# Design review: a nanobody against a Euryhalocaulis DUF924 protein

The target was a DUF924 domain-containing protein from Euryhalocaulis.

Target sequence: MAAISASDLTSIAAFWRSAGPQAWFLSDPVFDAEIAIRFGDRILAAVTALQAGPHLGEDDAEAALGLCILMDQFPRNIYRGLALSWKHDPLALAAARRIVGANRDLEIEGPVRQFFYTPFMHAEDAETQAESVMLYAERLGDENNSRHARAHLNIIEKFGRFPTRNAVLGRALTGAERRWLAEEGYGAELNAA

Starting nanobody, numbered sequentially along the chain: QVQLQESGGGLVQAGGSLRLSCAASERTRRIDLMGWFRQAPGREREFLAQINRNGDSIYYAESVKDRTTISRDNAKNTVYLEMNNLNADDTGIYFCAAGKYDIDSGKFEPDYWGQGTQVTVSS

Modelled complex:
Amino acid sequence: MAAISASDLTSIAAFWRSAGPQAWFLSDPVFDAEIAIRFGDRILAAVTALQAGPHLGEDDAEAALGLCILMDQFPRNIYRGLALSWKHDPLALAAARRIVGANRDLEIEGPVRQFFYTPFMHAEDAETQAESVMLYAERLGDENNSRHARAHLNIIEKFGRFPTRNAVLGRALTGAERRWLAEEGYGAELNAA
Amino acid sequence: QVQLQESGGGLVQAGGSLRLSCAASERTRRIDLMGWFRQAPGREREFLAQINRNGDSIYYAESVKDRTTISRDNAKNTVYLEMNNLNADDTGIYFCAAGKYDIDSGKFEPDYWGQGTQVTVSS
């Protein structure tokens, strides 16, 4: 397995930009399969690099974008419905924190900037969720995305975790979580946010 | 199982408008979103528009947003698509879909599809 390179990361960012908002807003198994075929082995290469220390790609905005997409977004496309979707979220978040802390995200214009912030929105931690809501409001400014961030925060404030992951992760549901999954769900949280 | 039935397709003149309906057989909390897609011959299915259960969160594909309106009538469990200023590129089969938000992305995850209704734009 070849080591992850800055060129890999900028290629991933270019791929994601080319796919565009229609691909970002629709769940599509054909698109998921394309990601798996072209980039699937890059996730473990990036995990290896990040475990060794901060990655060179974090100093270049396009490569930093590619890193966040590779670590946070691509597992969700490739491993949809599986625990592997979330396995590397802590590494994705750590990288995103360094990138945002250096204001590297601000060098990227347009809606693709949101993908620096999805690692924050995906965290099962109230403090990180509060950071997510702030970043979406202040650095992205899109109301639809901000509504999604607030919905995620509300779920973590209610349960301390995302109940939708419980079955896959082997986590026993509380009574409140069971009722929420049966009667409300993410759509209800989004509508209320 | 939710069943979706499209209607309102047919032949439309270039420059004209279409108004499609999609009736859902039941309301269920397994449906957060309904939407419209289309497929031209030999092409991938294309997202057009989505609307949430309350009708207050709407998203359009960028390519059609200036001439397209999605709406719903919850009493009839029906979603509508109106598209103006049609041209030959709008010819295709138009599908209604229903499903949930994906919590990780906020994307529309279609679980149920109608059979589609043909729209043909003549010059």

All structures were modelled, and effects on binding were predicted from those models rather than measured.

## Candidate 1

The mutation was tyrosine 101 to tryptophan, in the binder's CDR3 loop, where the tyrosine lay against target His148, Tyr186 and Leu190. The candidate ranked worse than the starting design, which remained the baseline. Tryptophan touched the same residues, so the contacts did not explain the decline.

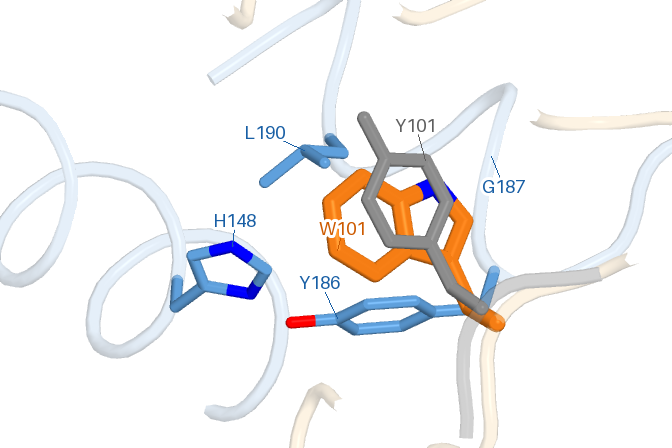
Tyrosine 101 (gray) to tryptophan (orange), with target His148, Tyr186 and Leu190 in blue. The close-ups each come from a single predicted structure, whose polar contacts are dashed; the text follows the consensus of the predictions, so the two can differ.

## Candidate 2

In CDR3, proline 110 to tyrosine replaced a residue resting on target Leu26. Predicted affinity increased greatly, and this became the baseline.

Tyr110 still met Leu26, but the nanobody shifted. Its CDR2 gained hydrogen bonds from Asn52, Arg53 and Asn54 to target Asn144, Asn191 and Arg147, respectively, while binder Arg29, Phe37 and Tyr59 lost packing contacts. A larger ring or a freer backbone may have allowed this repositioning.

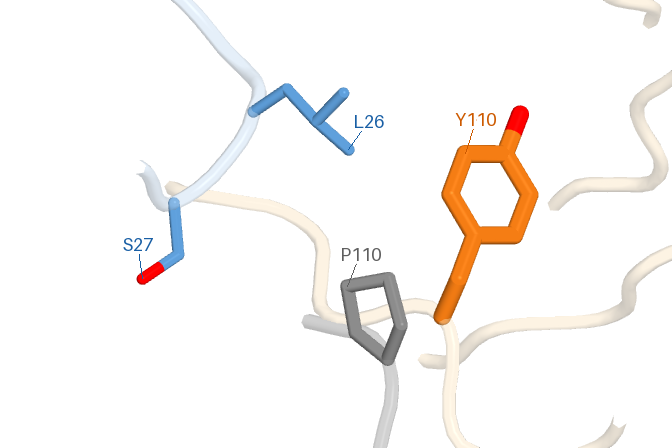
Proline 110 to tyrosine, beside target Leu26 and Ser27.

## Candidate 3

Isoleucine 103 to histidine altered a CDR3 side chain nestled among target His152, Phe162, Thr164 and Tyr186. It was computed to be strongly unfavorable. Histidine hydrogen-bonded to Thr164 but stopped packing against His152, and the CDR2 hydrogen bonds disappeared. This largely aromatic pocket probably suited a branched hydrocarbon better than a polar ring.

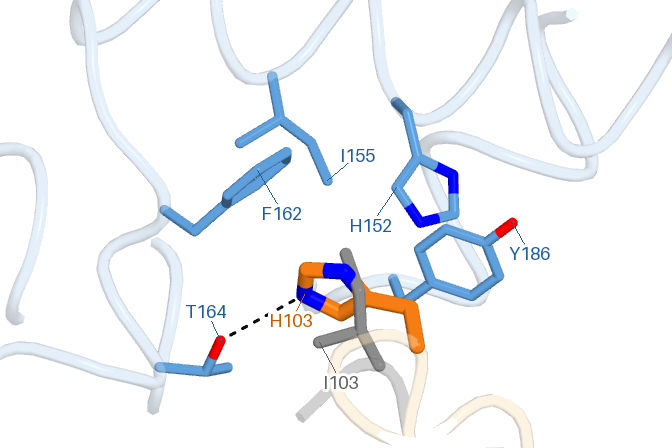
Isoleucine 103 to histidine, among target His152, Phe162, Thr164 and Tyr186.

## Candidate 4

This candidate combined asparagine 52 to threonine, arginine 53 to proline, isoleucine 103 to glutamate and lysine 107 to phenylalanine. The CDR2 pair had bonded to target Asn144 and Asn191, and Ile103 had occupied the aromatic pocket. Binder Lys107 had bonded to the target's Trp24 backbone and touched Phe25 and Ser27.

The result was a far poorer predicted binder. In a shifted pose, Thr52 met target Leu190, Pro53 had no lasting partner, and Phe107 packed without the backbone bond. Glu103 hydrogen-bonded within the pocket, where burying a charge may have been costly, though no mutation was isolated.

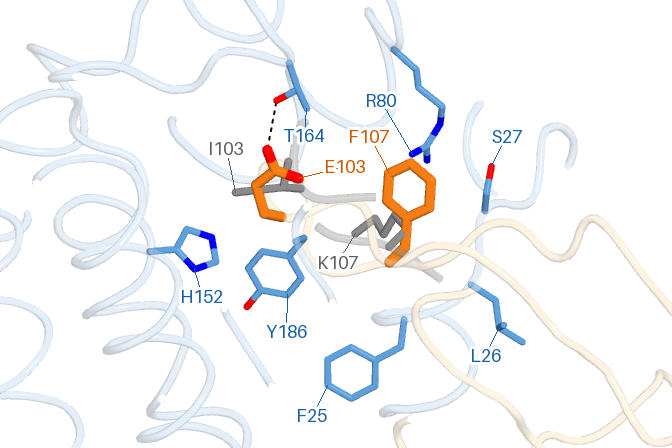
Lysine 107 to phenylalanine and isoleucine 103 to glutamate, with target Phe25, Arg80, His152 and Tyr186.

## Candidate 5

Phenylalanine 108 to proline changed a CDR3 residue that leaned on target Phe25 and paired backbone to backbone with Phe25 and Ser27. Predicted affinity decreased sharply. Proline still touched Phe25, but the pairing vanished, the pose moved and the CDR2 hydrogen bonds were lost. Proline lacks an amide hydrogen and restricts the backbone, which likely prevented the pairing.

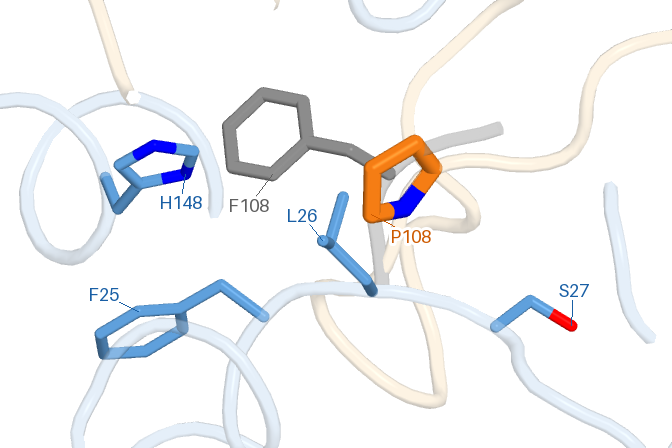
Phenylalanine 108 to proline, near target Phe25, Leu26 and Ser27.

## Candidate 6

The mutations were aspartate 56 to tyrosine, phenylalanine 108 to aspartate, glutamate 109 to threonine and tyrosine 110 to phenylalanine. Asp56 in CDR2 had formed a salt bridge with target Arg147, while the others lined target Phe25, Leu26 and Ser27.

This set ranked far worse. Tyr56 merely packed against Arg147, Asp108 kept the backbone pairing without packing on Phe25, Thr109 only grazed Ser27, and Phe110 stayed on Leu26. Losing the salt bridge, ring packing and CDR2 hydrogen bonds could each have contributed.

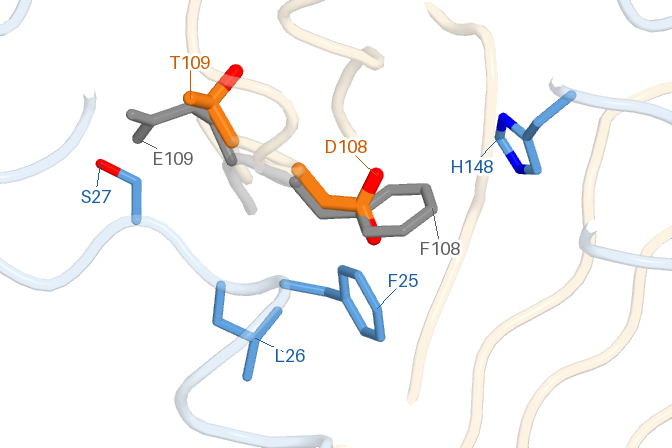
Phenylalanine 108 to aspartate and glutamate 109 to threonine, along target Phe25, Leu26 and Ser27.

## Candidate 7

CDR3 received tyrosine 101 to proline, isoleucine 103 to aspartate, serine 105 to aspartate and lysine 107 to proline. The old residues had engaged, respectively, the target's His148 and Tyr186, its aromatic pocket, its Arg80 and the stretch around its Trp24.

The combination was computed to be highly unfavorable. The nanobody could not be placed reliably, leaving its contacts unknown. The prolines and added negative charge may have disrupted the loop.

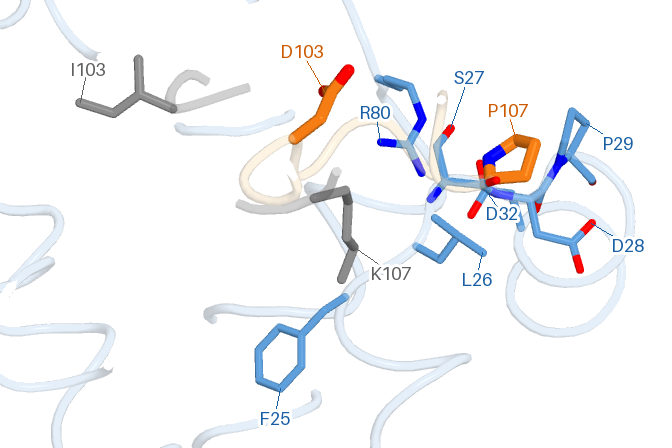
Lysine 107 to proline and isoleucine 103 to aspartate, overlaid on the baseline pose with target Phe25, Ser27 and Arg80.

## Candidate 8

Tyrosine 110 to glutamate replaced the ring lying on target Leu26. It gave a much poorer predicted binder. Glu110 found no stable partner, and the baseline's CDR2 hydrogen bonds were lost, although binder Ser57 gained one to target Asn144. A carboxylate was presumably a poor match for leucine's nonpolar surface.

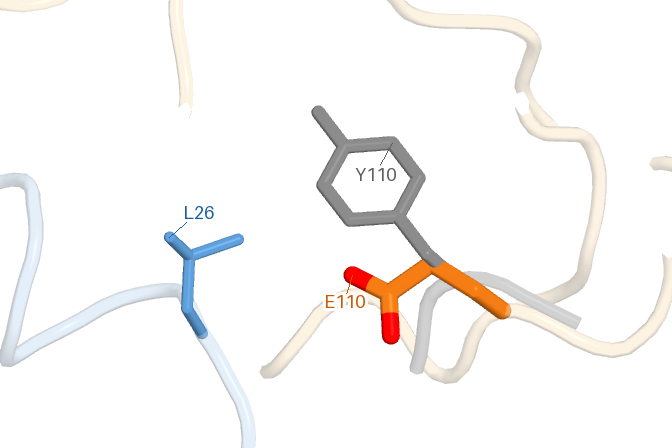
Tyrosine 110 to glutamate, with target Leu26.

## Candidate 9

Glycine 106 to arginine added a side chain where CDR3 had only brushed target Trp24 and Phe25. The candidate ranked far worse. Arginine reached target Phe25, Met121 and His148 and hydrogen-bonded to Gln114 and Asn145, but the nanobody moved and lost its CDR2 hydrogen bonds. Accommodating the long side chain apparently cost more than its contacts returned.

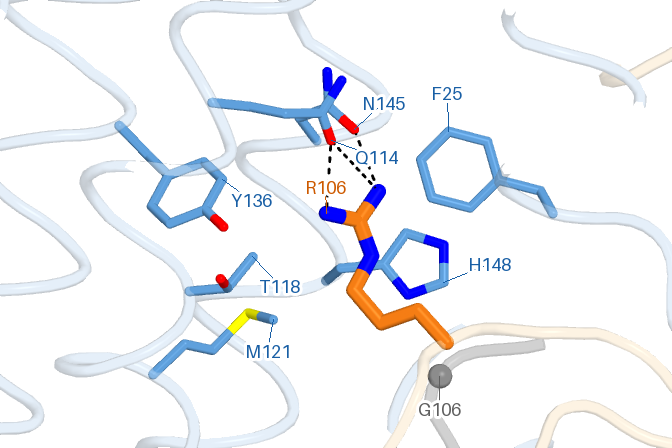
Glycine 106 to arginine, among target Phe25, Gln114, Met121, Asn145 and His148.

## Candidate 10

Phenylalanine 108 to leucine removed the ring that met target Phe25. Predicted affinity decreased. Leucine preserved the backbone pairing and touched target Phe25 and Leu26, yet the CDR2 hydrogen bonds were lost. The pairing alone thus seemed insufficient, and an aromatic ring may have helped orient the binder.

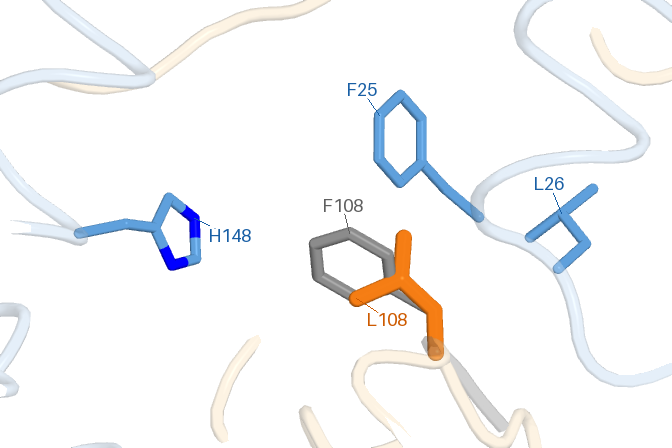
Phenylalanine 108 to leucine, beside target Phe25, Leu26 and His148.

## Candidate 11

In CDR2, serine 57 to glutamine lengthened a side chain touching target Asn144. Predicted affinity was essentially unchanged, and the baseline kept serine. Glutamine made the same contact, suggesting room for either neutral polar residue.

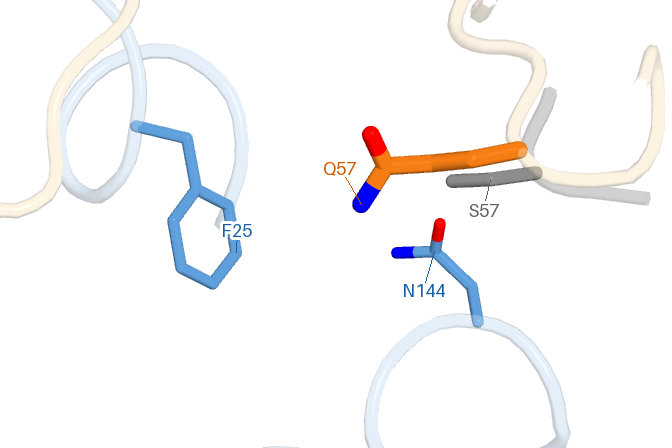
Serine 57 to glutamine, with target Phe25 and Asn144.

## Candidate 12

Tyrosine 101 to leucine, isoleucine 103 to arginine, serine 105 to threonine and phenylalanine 108 to tyrosine were made together. The original residues had contacted target His148 and Tyr186, the aromatic pocket, Arg80, and Phe25 and Ser27.

The candidate ranked far below the baseline, and no dependable pose emerged. A long, charged arginine in the pocket was a plausible cause, but could not be separated from the other mutations.

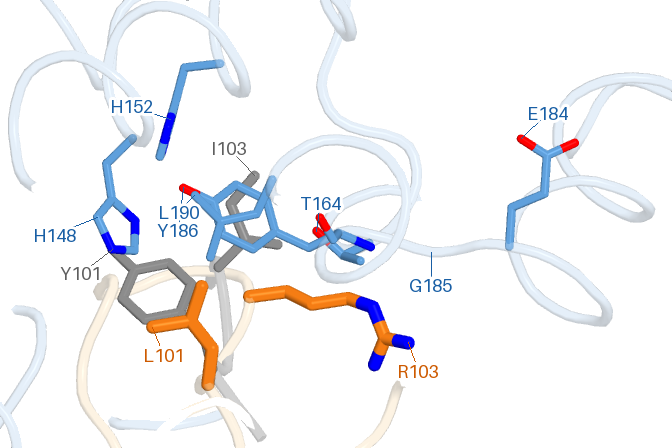
Isoleucine 103 to arginine and tyrosine 101 to leucine, with target His148, His152, Thr164 and Tyr186.

## Candidate 13

This candidate carried isoleucine 103 to valine, serine 105 to glycine, glycine 106 to aspartate and phenylalanine 108 to leucine. In the baseline, Ile103 sat in the pocket, Ser105 bonded to target Arg80, Gly106 skimmed target Trp24 and Phe25, and Phe108 rested on Phe25.

Predicted affinity decreased steeply. As the pose shifted, Val103 moved toward target Trp86 and Arg165, Gly105 bonded through its backbone to target His148, and Asp106 bonded to target His122. Leu108, now against target Leu26, had been unfavorable alone, and reduced pocket packing probably added to the cost.

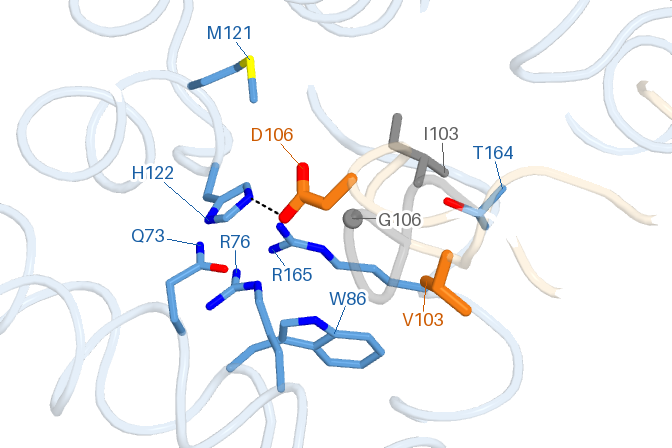
Isoleucine 103 to valine and glycine 106 to aspartate, near target Trp86, His122, Thr164 and Arg165.

## Candidate 14

The mutations were leucine 33 to valine, asparagine 54 to proline, tyrosine 101 to tryptophan and glycine 106 to aspartate. Leu33 in CDR1 had no persistent target contact, and Asn54 bonded to target Arg147. Tyr101 lay on target His148 and Tyr186, while Gly106 lightly touched target Trp24 and Phe25.

This was a better predicted binder and became the baseline. Val33 likewise lacked a steady partner, Pro54 packed against Arg147, and Trp101 added contact with Phe25. Asp106 hydrogen-bonded to target Gln73 and His122 and lay against Arg76, whose positive charge may have offset repulsion from target Asp72.

Trp101 had ranked worse alone, and Asp106 had appeared in an unfavorable set. Any benefit from either therefore seemed to depend on context, and no single mutation could be credited.

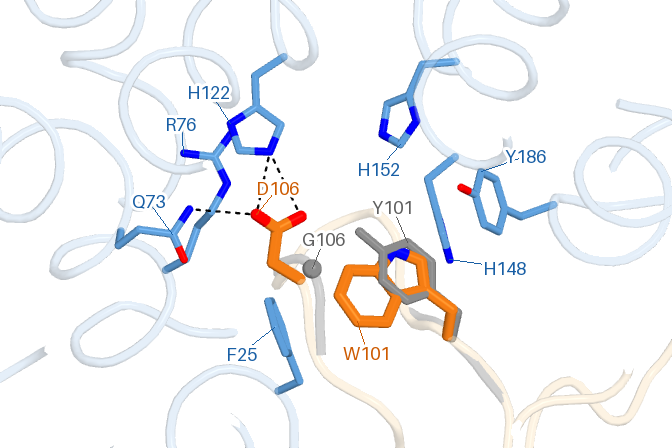
Tyrosine 101 to tryptophan and glycine 106 to aspartate, with target Phe25, Gln73, Arg76, His122 and His148.

## Candidate 15

Serine 57 to aspartate was combined with isoleucine 103 to tyrosine, aspartate 106 to arginine and lysine 107 to arginine. The outgoing residues had engaged target Asn144, the aromatic pocket, Gln73 and His122, and Trp24 through Ser27, respectively.

Together they were computed to be very unfavorable. Tyr103 extended to target Ile155 and Trp180, and Arg106 switched to target Gln114 and Asn145. Arg107 formed a salt bridge with the target's Asp32 but lost the Trp24 backbone bond. The pose shifted and CDR2 lost its Asn144 contacts, suggesting that the added bulk displaced the binder.

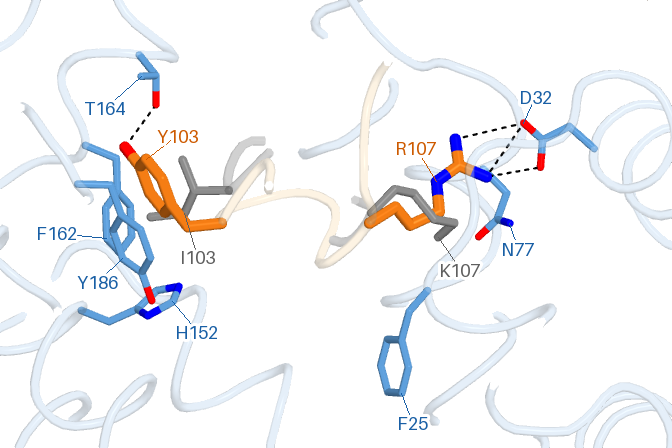
Lysine 107 to arginine and isoleucine 103 to tyrosine, among target Phe25, Asp32, His152 and Tyr186.

## Candidate 16

This set comprised arginine 29 to lysine, proline 54 to isoleucine, aspartate 56 to glycine and tryptophan 101 to histidine. Arg29 in CDR1 had grazed target Gly187, Ala188 and Asn191. Pro54 and Asp56 had held target Arg147, and Trp101 had spanned target Phe25, His148 and Tyr186.

It ranked much worse. Lys29 reached target Glu183 and Ile54 met target Asn191, but Gly56 could form no salt bridge and His101 retained only Tyr186. Releasing Arg147 and shrinking the ring were both likely contributors.

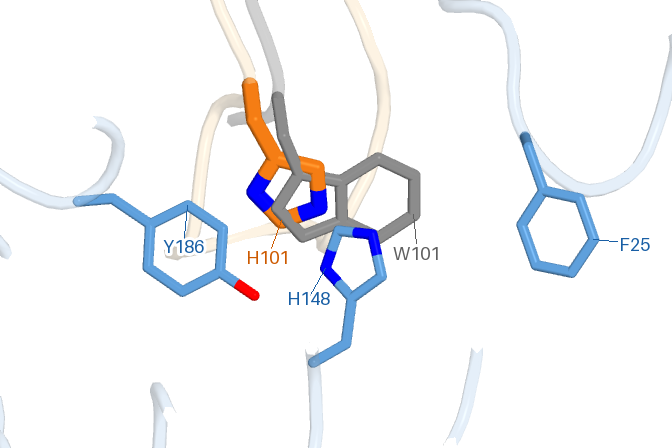
Tryptophan 101 to histidine, beside target Phe25, His148 and Tyr186.

## Candidate 17

Phenylalanine 108 to tyrosine added a hydroxyl to the ring on target Phe25. The candidate ranked about level with the baseline and was not carried forward. Tyrosine kept both the packing and the backbone pairing, consistent with either aromatic ring serving here.

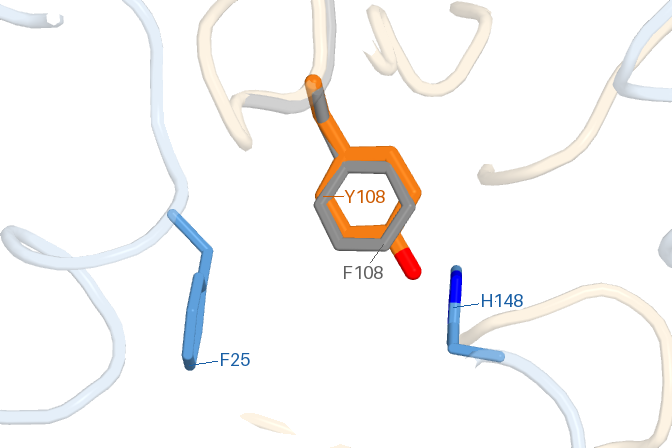
Phenylalanine 108 to tyrosine, near target Phe25 and His148.

## The final design

Candidate 14 was the best overall and ranked far better than the start. It carried leucine 33 to valine, asparagine 54 to proline, tyrosine 101 to tryptophan, glycine 106 to aspartate and proline 110 to tyrosine.

Final sequence: QVQLQESGGGLVQAGGSLRLSCAASERTRRIDVMGWFRQAPGREREFLAQINRPGDSIYYAESVKDRTTISRDNAKNTVYLEMNNLNADDTGIYFCAAGKWDIDSDKFEYDYWGQGTQVTVSS

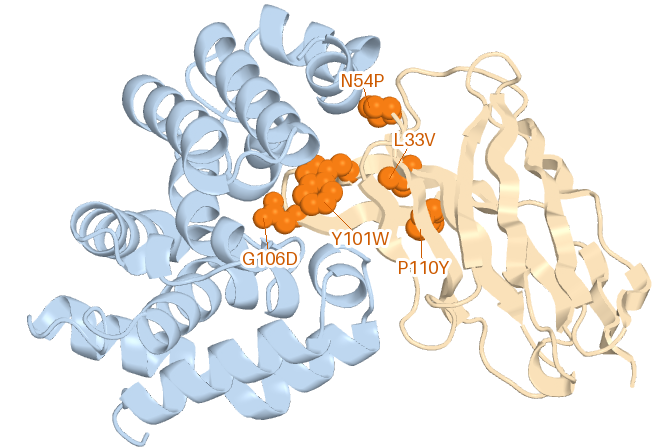
The final complex, with the target pale blue, the binder pale orange and side chains that differ from the start as orange spheres.

## What this target wants from a binder

The predictions favored a CDR3 running along target Trp24 to Ser27, with lysine at 107, phenylalanine or tyrosine at 108 with its backbone pairing intact, and tyrosine at 110 on target Leu26. They also favored isoleucine at 103 in the aromatic pocket and a large aromatic at 101 against target His148 and Tyr186. In the best design, the short polar Ser105 and Asp106 bonded to target Arg80, Gln73 and His122. CDR2 supplied a second anchor, with Asn52 bonded to target Asn144 and acidic Asp56 paired with target Arg147.

Single mutations argued against histidine at 103, arginine at 106, proline or leucine at 108 and glutamate at 110. Charge at 103 looked unfavorable too, though only in combinations. Extra CDR3 contacts did not increase predicted affinity when they came at the expense of the CDR2 anchor.